The target is a DUF3848 domain-containing protein from Eubacteriales, possibly a single domain of it. Its binding site spans several helical stretches and a loop, and is rich in charged side chains.

Target sequence: MNDYMTALHQRFFREPDFAELEKEMEQTRQEVRDCLDKPQRRKLMQLVDAQNLLREKTSLASFIAGFKLAWGIAKELEADGLYSFDCEQEQRACKAAEQEVTPRGKETG

Starting design, a 92-residue minibinder: MSAEDRVNEIQKMLYELEAAILKYEKSGGEDKEELYEKAIKEYKKFKADVEELREEIERNRGNYEEEEAKTMLMRLDRYSLQIDQLVDVYLN

Backbone model:
Amino acid sequence: MNDYMTALHQRFFREPDFAELEKEMEQTRQEVRDCLDKPQRRKLMQLVDAQNLLREKTSLASFIAGFKLAWGIAKELEADGLYSFDCEQEQRACKAAEQEVTPRGKETG
Amino acid sequence: MSAEDRVNEIQKMLYELEAAILKYEKSGGEDKEELYEKAIKEYKKFKADVEELREEIERNRGNYEEEEAKTMLMRLDRYSLQIDQLVDVYLN
């Protein structure tokens, strides 16, 4: 399952164009690097690597979560037409949430 | 092989090159010079493969949706930056 979502992410997730921000980040990294000794440069690189990995993991996790949410909503919308076949058990979560979501603050007009 | 498949192959090469650089870093023995030469050789090949693919994508830009080509080029730039940063810190 995760391998399939990784492949979908690679095929359909379009990298946002943050090239200028990335250039600014690299420039700043080099300026800080120039003020650091060798052990400190290694610590800085460890931070950069960890942040890159975190970003990649967060991107994939967000892609998966968004895909599953959109898919579940779409299935519930179409399942009202297909509900007579009772072909989806996950509808209980969506329908129960819709029916049990009682607005606590009825201030929104 | 599609250009997108070739970008995915470059990503795999990135992971292998990162492992080679880290192996060099952790080595304190006499293998260090050989590990350094291996990492440099793989780094040069990686950079050449990236440049070759970038040129191919740009030359054949009309065969891609613009967003598709843009995404592939941005991925290549990111991978190239990632390895340049590692080389700067660990091989210098």

Nothing here comes from an assay: the structures and all effects on binding are a model's predictions. Each step makes one substitution in the incumbent, the best binder so far.

## Step 1: E18K

Binder E18, on helix 1, has no steady contact with the target. Real talk, is E18K bad news for binding?

No, good news: predicted binding rises, and this variant becomes the incumbent. K18 forms a salt bridge with target D49. Reversing the charge probably gives that acid a partner where it had none from this position.

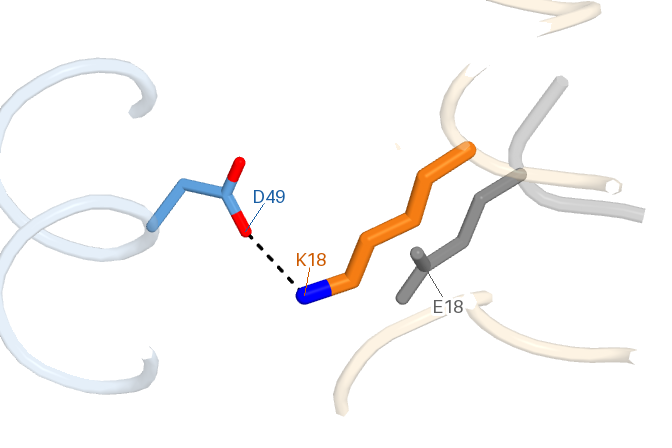
E18K beside target D49, with the old side chain gray, the new one orange and the target residue blue. In every panel, a dashed line is a polar contact in that particular model; some don't hold up in repeat predictions, and the text doesn't count them.

## Step 2: L81H

Binder L81, on helix 3, rests against target E26. How would you describe the impact of L81H on binding?

Negative, the model predicts, so L81 stays. Histidine still touches E26 and adds a hydrogen bond to it, so the contacts alone do not explain the drop.

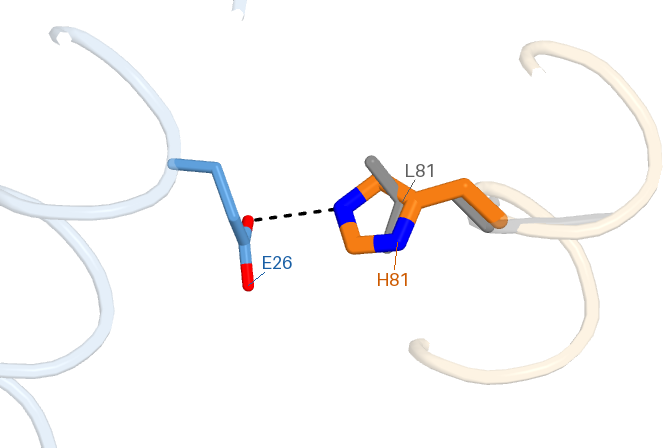
L81H beside target E26.

## Step 3: R78H

On helix 3, binder R78 forms salt bridges with target E15 and E22, close to the like-charged target R55. Is R78H an upgrade?

No, a large predicted downgrade, and R78 stays. The model cannot place this variant reliably, leaving no new contacts to interpret. Histidine, shorter and mostly neutral, probably cannot hold both acids.

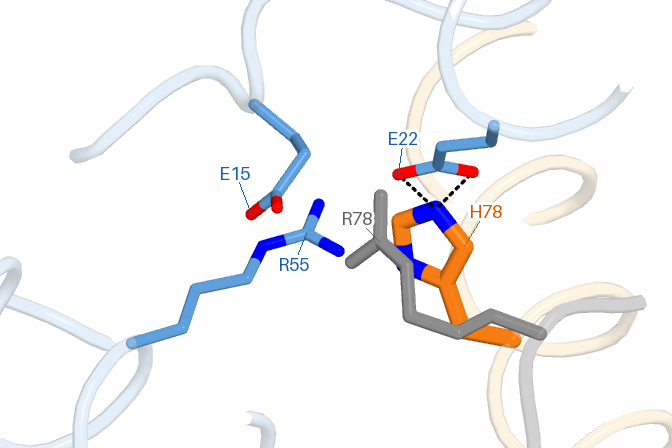
R78H with target E15, E22 and R55.

## Step 4: L86Y

Binder L86, on helix 3, lies against target M45. I'm curious: does L86Y leave the target bound more firmly than the incumbent does?

Yes, more firmly by prediction, and Y86 joins K18 in the incumbent. Tyrosine keeps the M45 contact while also touching and hydrogen-bonding to target D49. A ring tipped with a hydroxyl seems well suited to a methionine beside an acid. The salt bridge from binder K70 to target D17 is lost.

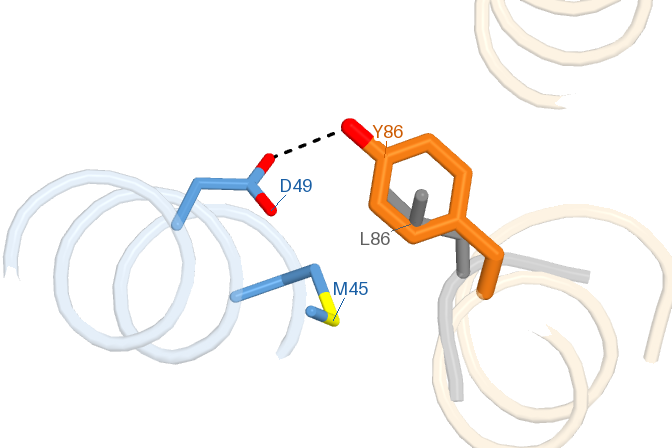
L86Y with target M45 and D49.

## Step 5: D88E

Binder D88, on helix 3, leans on target R33 and forms a salt bridge with it. Frankly, is D88E bad news for binding?

No, the prediction is neutral news, and the incumbent keeps D88. Glutamate pairs with both R29 and R33 of the target, and the distant bridge from binder K70 returns. Either acid appears sufficient here, and extra salt bridges need not add up to a gain.

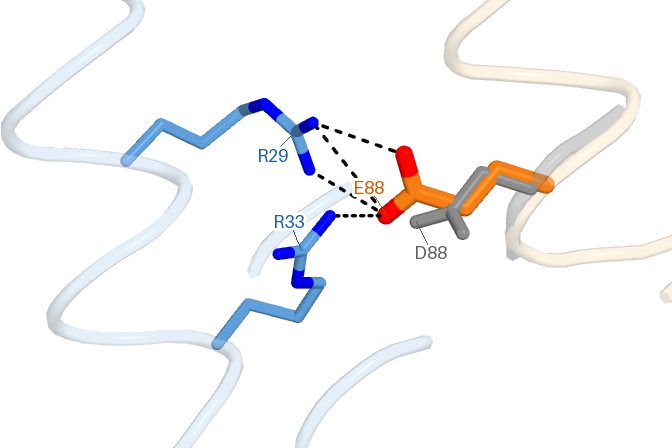
D88E with target R29 and R33.

## Step 6: Q85E

On helix 3, binder Q85 hydrogen-bonds to target E26 and touches target R29 and M45. What impact does Q85E have on binding?

A strongly negative one, as modelled, so Q85 stays. Glutamate forms salt bridges with target R29 and R33 and still touches M45, but the bond to E26 disappears. Replacing a hydrogen-bond donor with a negative charge near that acid probably costs more than the new bridges return.

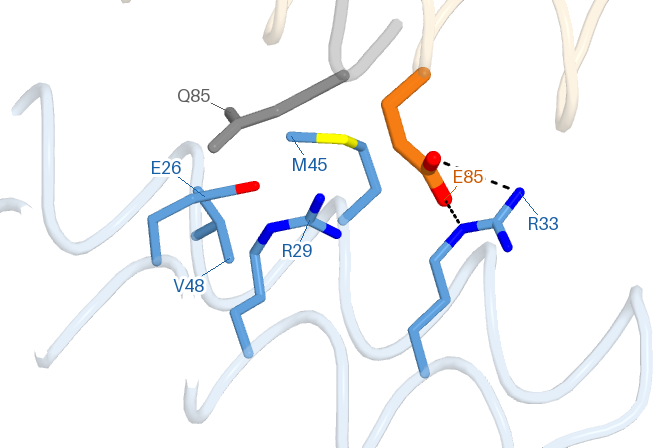
Q85E among target E26, R29, R33, M45 and V48.

## Step 7: D88Y

Binder D88 still sits against target R33, pairing with its charge. Is D88Y an upgrade?

No, a steep computed downgrade, and D88 remains. Tyrosine touches R33 but cannot form the salt bridge, and other losses include binder Q85's contact with target M45. Since glutamate is tolerated, negative charge looks like the important property here.

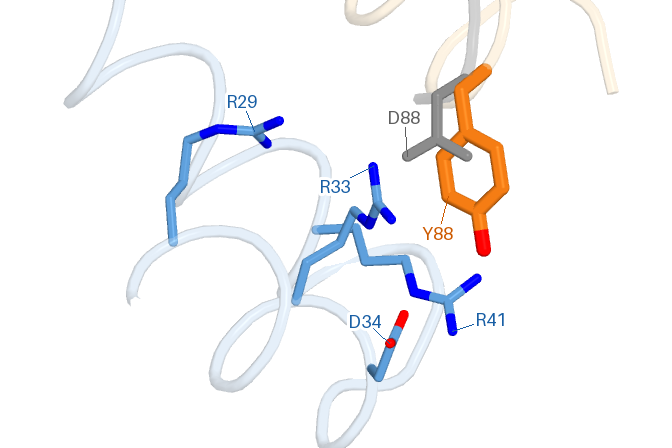
D88Y among target R29, R33, D34 and R41.

## Step 8: L81P

Binder L81 meets target E26 from within helix 3. I'd appreciate your insight: does L81P hold the target more firmly than the incumbent?

No, less firmly in the model, so leucine stays. Proline still touches E26, but binder M74 shifts from target E15 toward target F18, A19 and E22. Proline lacks the backbone hydrogen a helix relies on, and may distort this one.

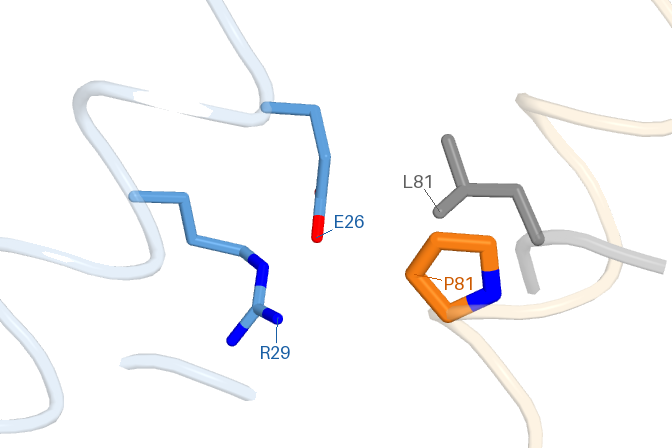
L81P with target E26 and R29.

## Step 9: Q82L

Binder Q82, on helix 3, nestles against target N52. Honestly, is Q82L bad news for binding?

Yes, predicted binding suffers, and Q82 is kept. Leucine only grazes N52. A polar amide probably suits this asparagine neighbor better than a branched hydrocarbon does.

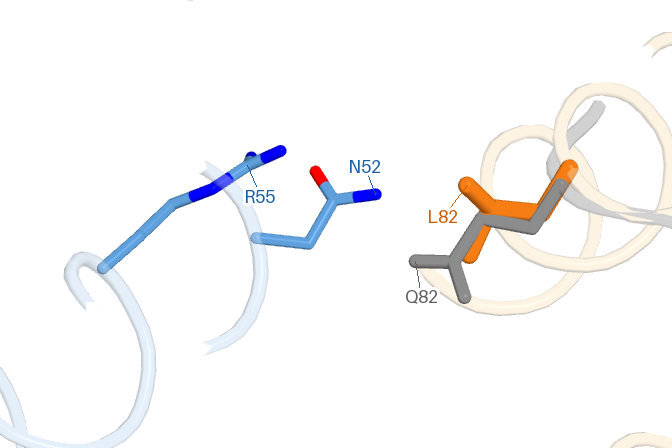
Q82L with target N52 and R55.

## Step 10: E25Q

On helix 1, binder E25 lies against target R42 in a salt bridge. How would you describe the impact of E25Q?

Negligible, the model suggests, so the incumbent stands. Glutamine loses the bridge and merely brushes R42, while binder V89 picks up a contact with target R41. The bridge may be worth little, or the new contact may offset its loss.

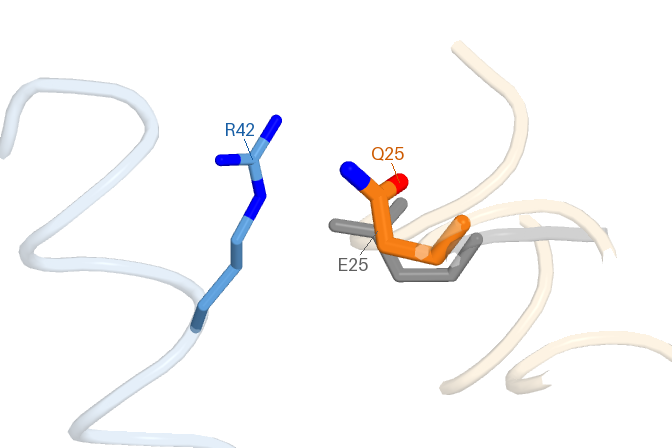
E25Q beside target R42.

## Step 11: L81A

The side chain of binder L81 reaches target E26. Would L81A be an upgrade?

No, a predicted downgrade, and L81 is retained. Alanine makes no lasting target contact. It is comfortable in helices, so lost packing is the likelier cause. Together with histidine and proline, it suggests that this position needs bulk, nonpolar character and helix compatibility at once.

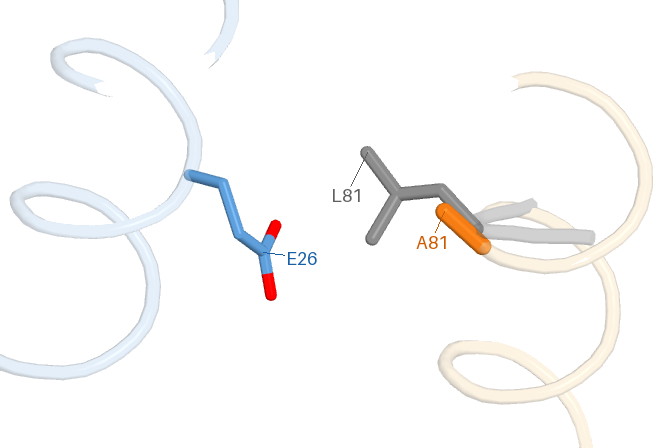
L81A beside target E26.

## Step 12: R75T

Binder R75, on helix 3, only skims target Q10 and E15. I wonder, does R75T leave the target more firmly bound?

No, the computed hold is less firm, so R75 stays. Threonine has no steady target contact, and binder E67, T71 and M74 lose interactions with target R14 and E15. Threonine's branching near the backbone is unfavorable in helices and may unsettle this stretch.

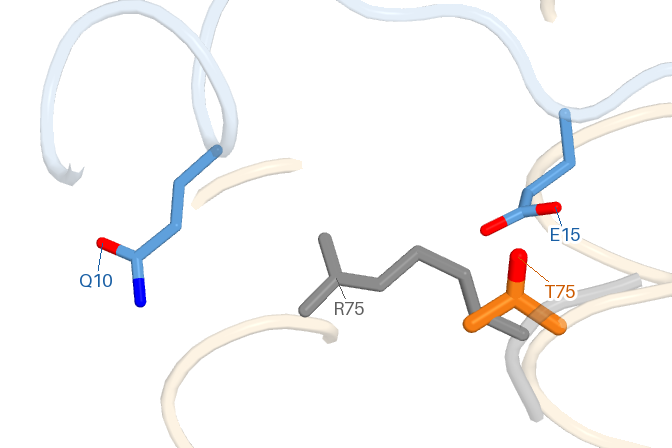
R75T with target Q10 and E15.

## Step 13: R78Q

Binder R78 bridges target E15 and E22 while lying against target R55. Real talk, is R78Q bad news?

Yes, binding is expected to suffer, and the incumbent is unchanged. Glutamine touches and hydrogen-bonds to E22, but both salt bridges are gone. A neutral amide apparently cannot replace a positive charge shared between two acids.

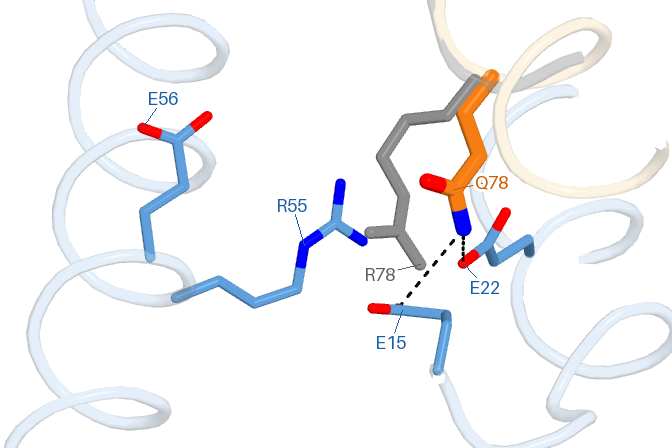
R78Q among target E15, E22, R55 and E56.

## Step 14: R78D

Binder R78 pairs with target E15 and E22 despite the positive target R55 next door. How would you rate the impact of R78D?

Negative, by prediction, so arginine stays. Aspartate forms a salt bridge with R55 and gives up both glutamates. Every replacement tried here suggests that satisfying those acids matters more than avoiding R55.

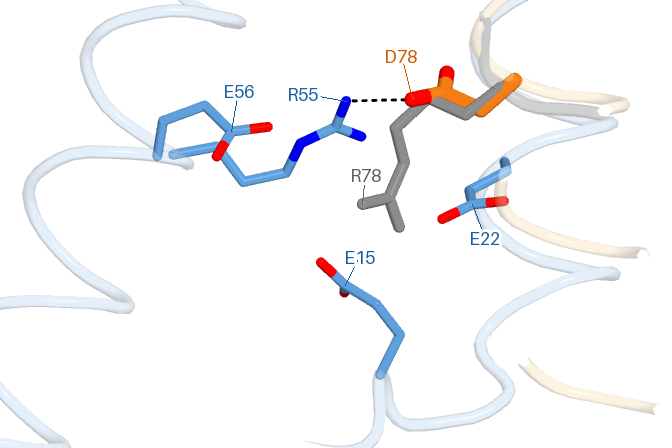
R78D among target E15, E22, R55 and E56.

## Step 15: E4D

Binder E4, early in helix 1, rests on target R11. Is E4D an upgrade?

No, more of a sidegrade in the model, and E4 stays. The shorter aspartate hardly reaches R11, which suggests that the glutamate's contact contributes little.

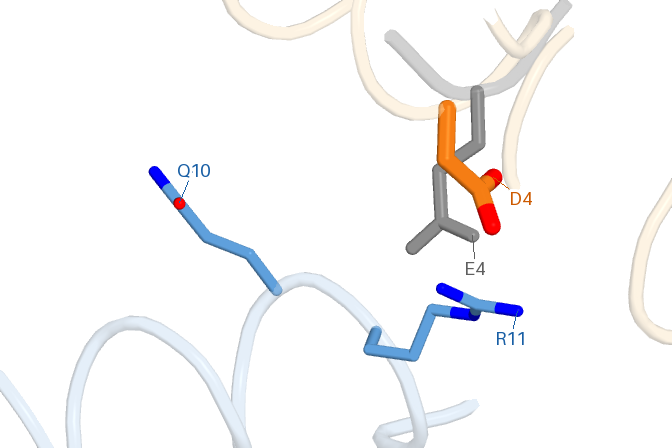
E4D with target Q10 and R11.

## Step 16: E4L

Binder E4 touches target R11 without forming a salt bridge. I'm curious: does E4L leave the target bound more firmly than the incumbent does?

Yes, more firmly as computed, and L4 enters the incumbent. Leucine also lies against R11, so the contacts do not settle why. It may fit the hydrocarbon stem of arginine better than an acid does.

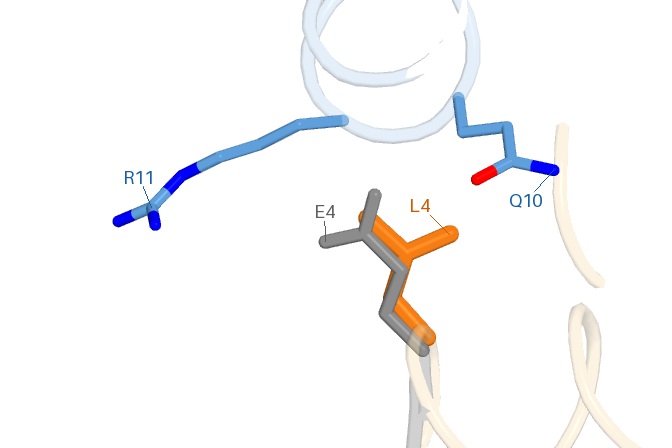
E4L with target Q10 and R11.

## Step 17: V89Y

Binder V89, on helix 3, tucks against target R42 and M45. Frankly, is V89Y bad news for binding?

Yes, modelled binding suffers, so V89 stays. Tyrosine hydrogen-bonds to target R29 and touches target R33, R41, L44 and M45, but leaves R42. Despite its wider reach, the large ring may fit less comfortably than compact valine.

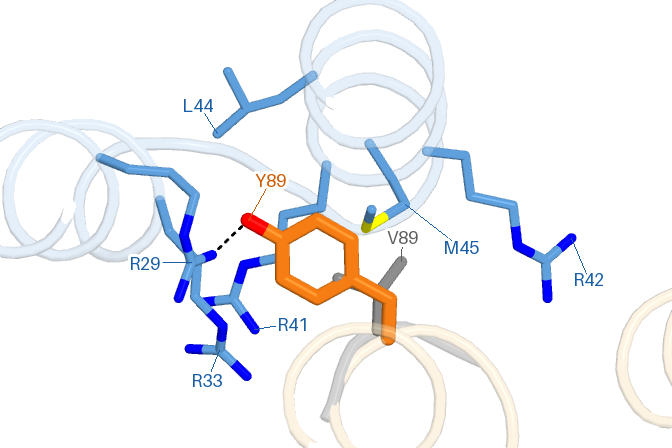
V89Y among target R29, R33, R41, R42, L44 and M45.

## What does this target want from a binder?

The best design carries E18K, L86Y and E4L. It is predicted to bind far better than the start, with a confidently modelled interface.

Final sequence: MSALDRVNEIQKMLYELKAAILKYEKSGGEDKEELYEKAIKEYKKFKADVEELREEIERNRGNYEEEEAKTMLMRLDRYSLQIDQYVDVYLN

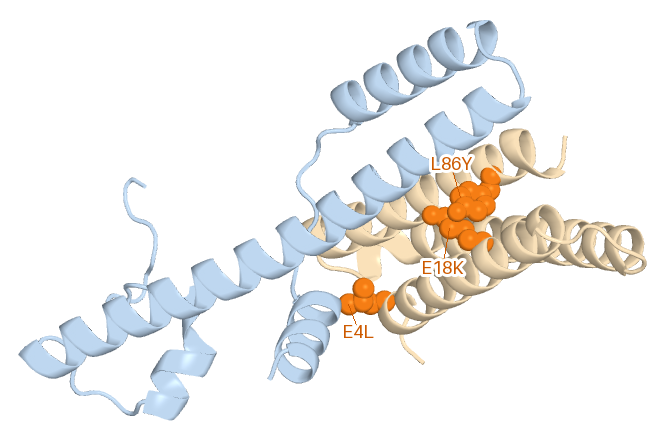
The final complex, with the target pale blue, the binder pale orange and side chains that differ from the start as orange spheres.

The predictions favor an interface carried by binder helix 3. It needs arginine at 78 for target E15 and E22, glutamine at 85 for target E26, and either acid at 88 for target R33; the largest setbacks come at these positions. Leucine at 81, glutamine at 82, arginine at 75 and valine at 89 each beat the alternatives tried. Tyrosine at 86 serves both M45 and D49 of the target.

On helix 1, the predictions favor lysine at 18 facing target D49 and leucine at 4 against target R11, while the charge at 25 appears dispensable.

They argue against removing the charge at binder position 78 or 88, placing an acid at 85, putting proline or threonine at the helix 3 sites tested, and adding a large ring at 89. A substitution that gains contacts can still lose if it abandons a partner the old side chain served well.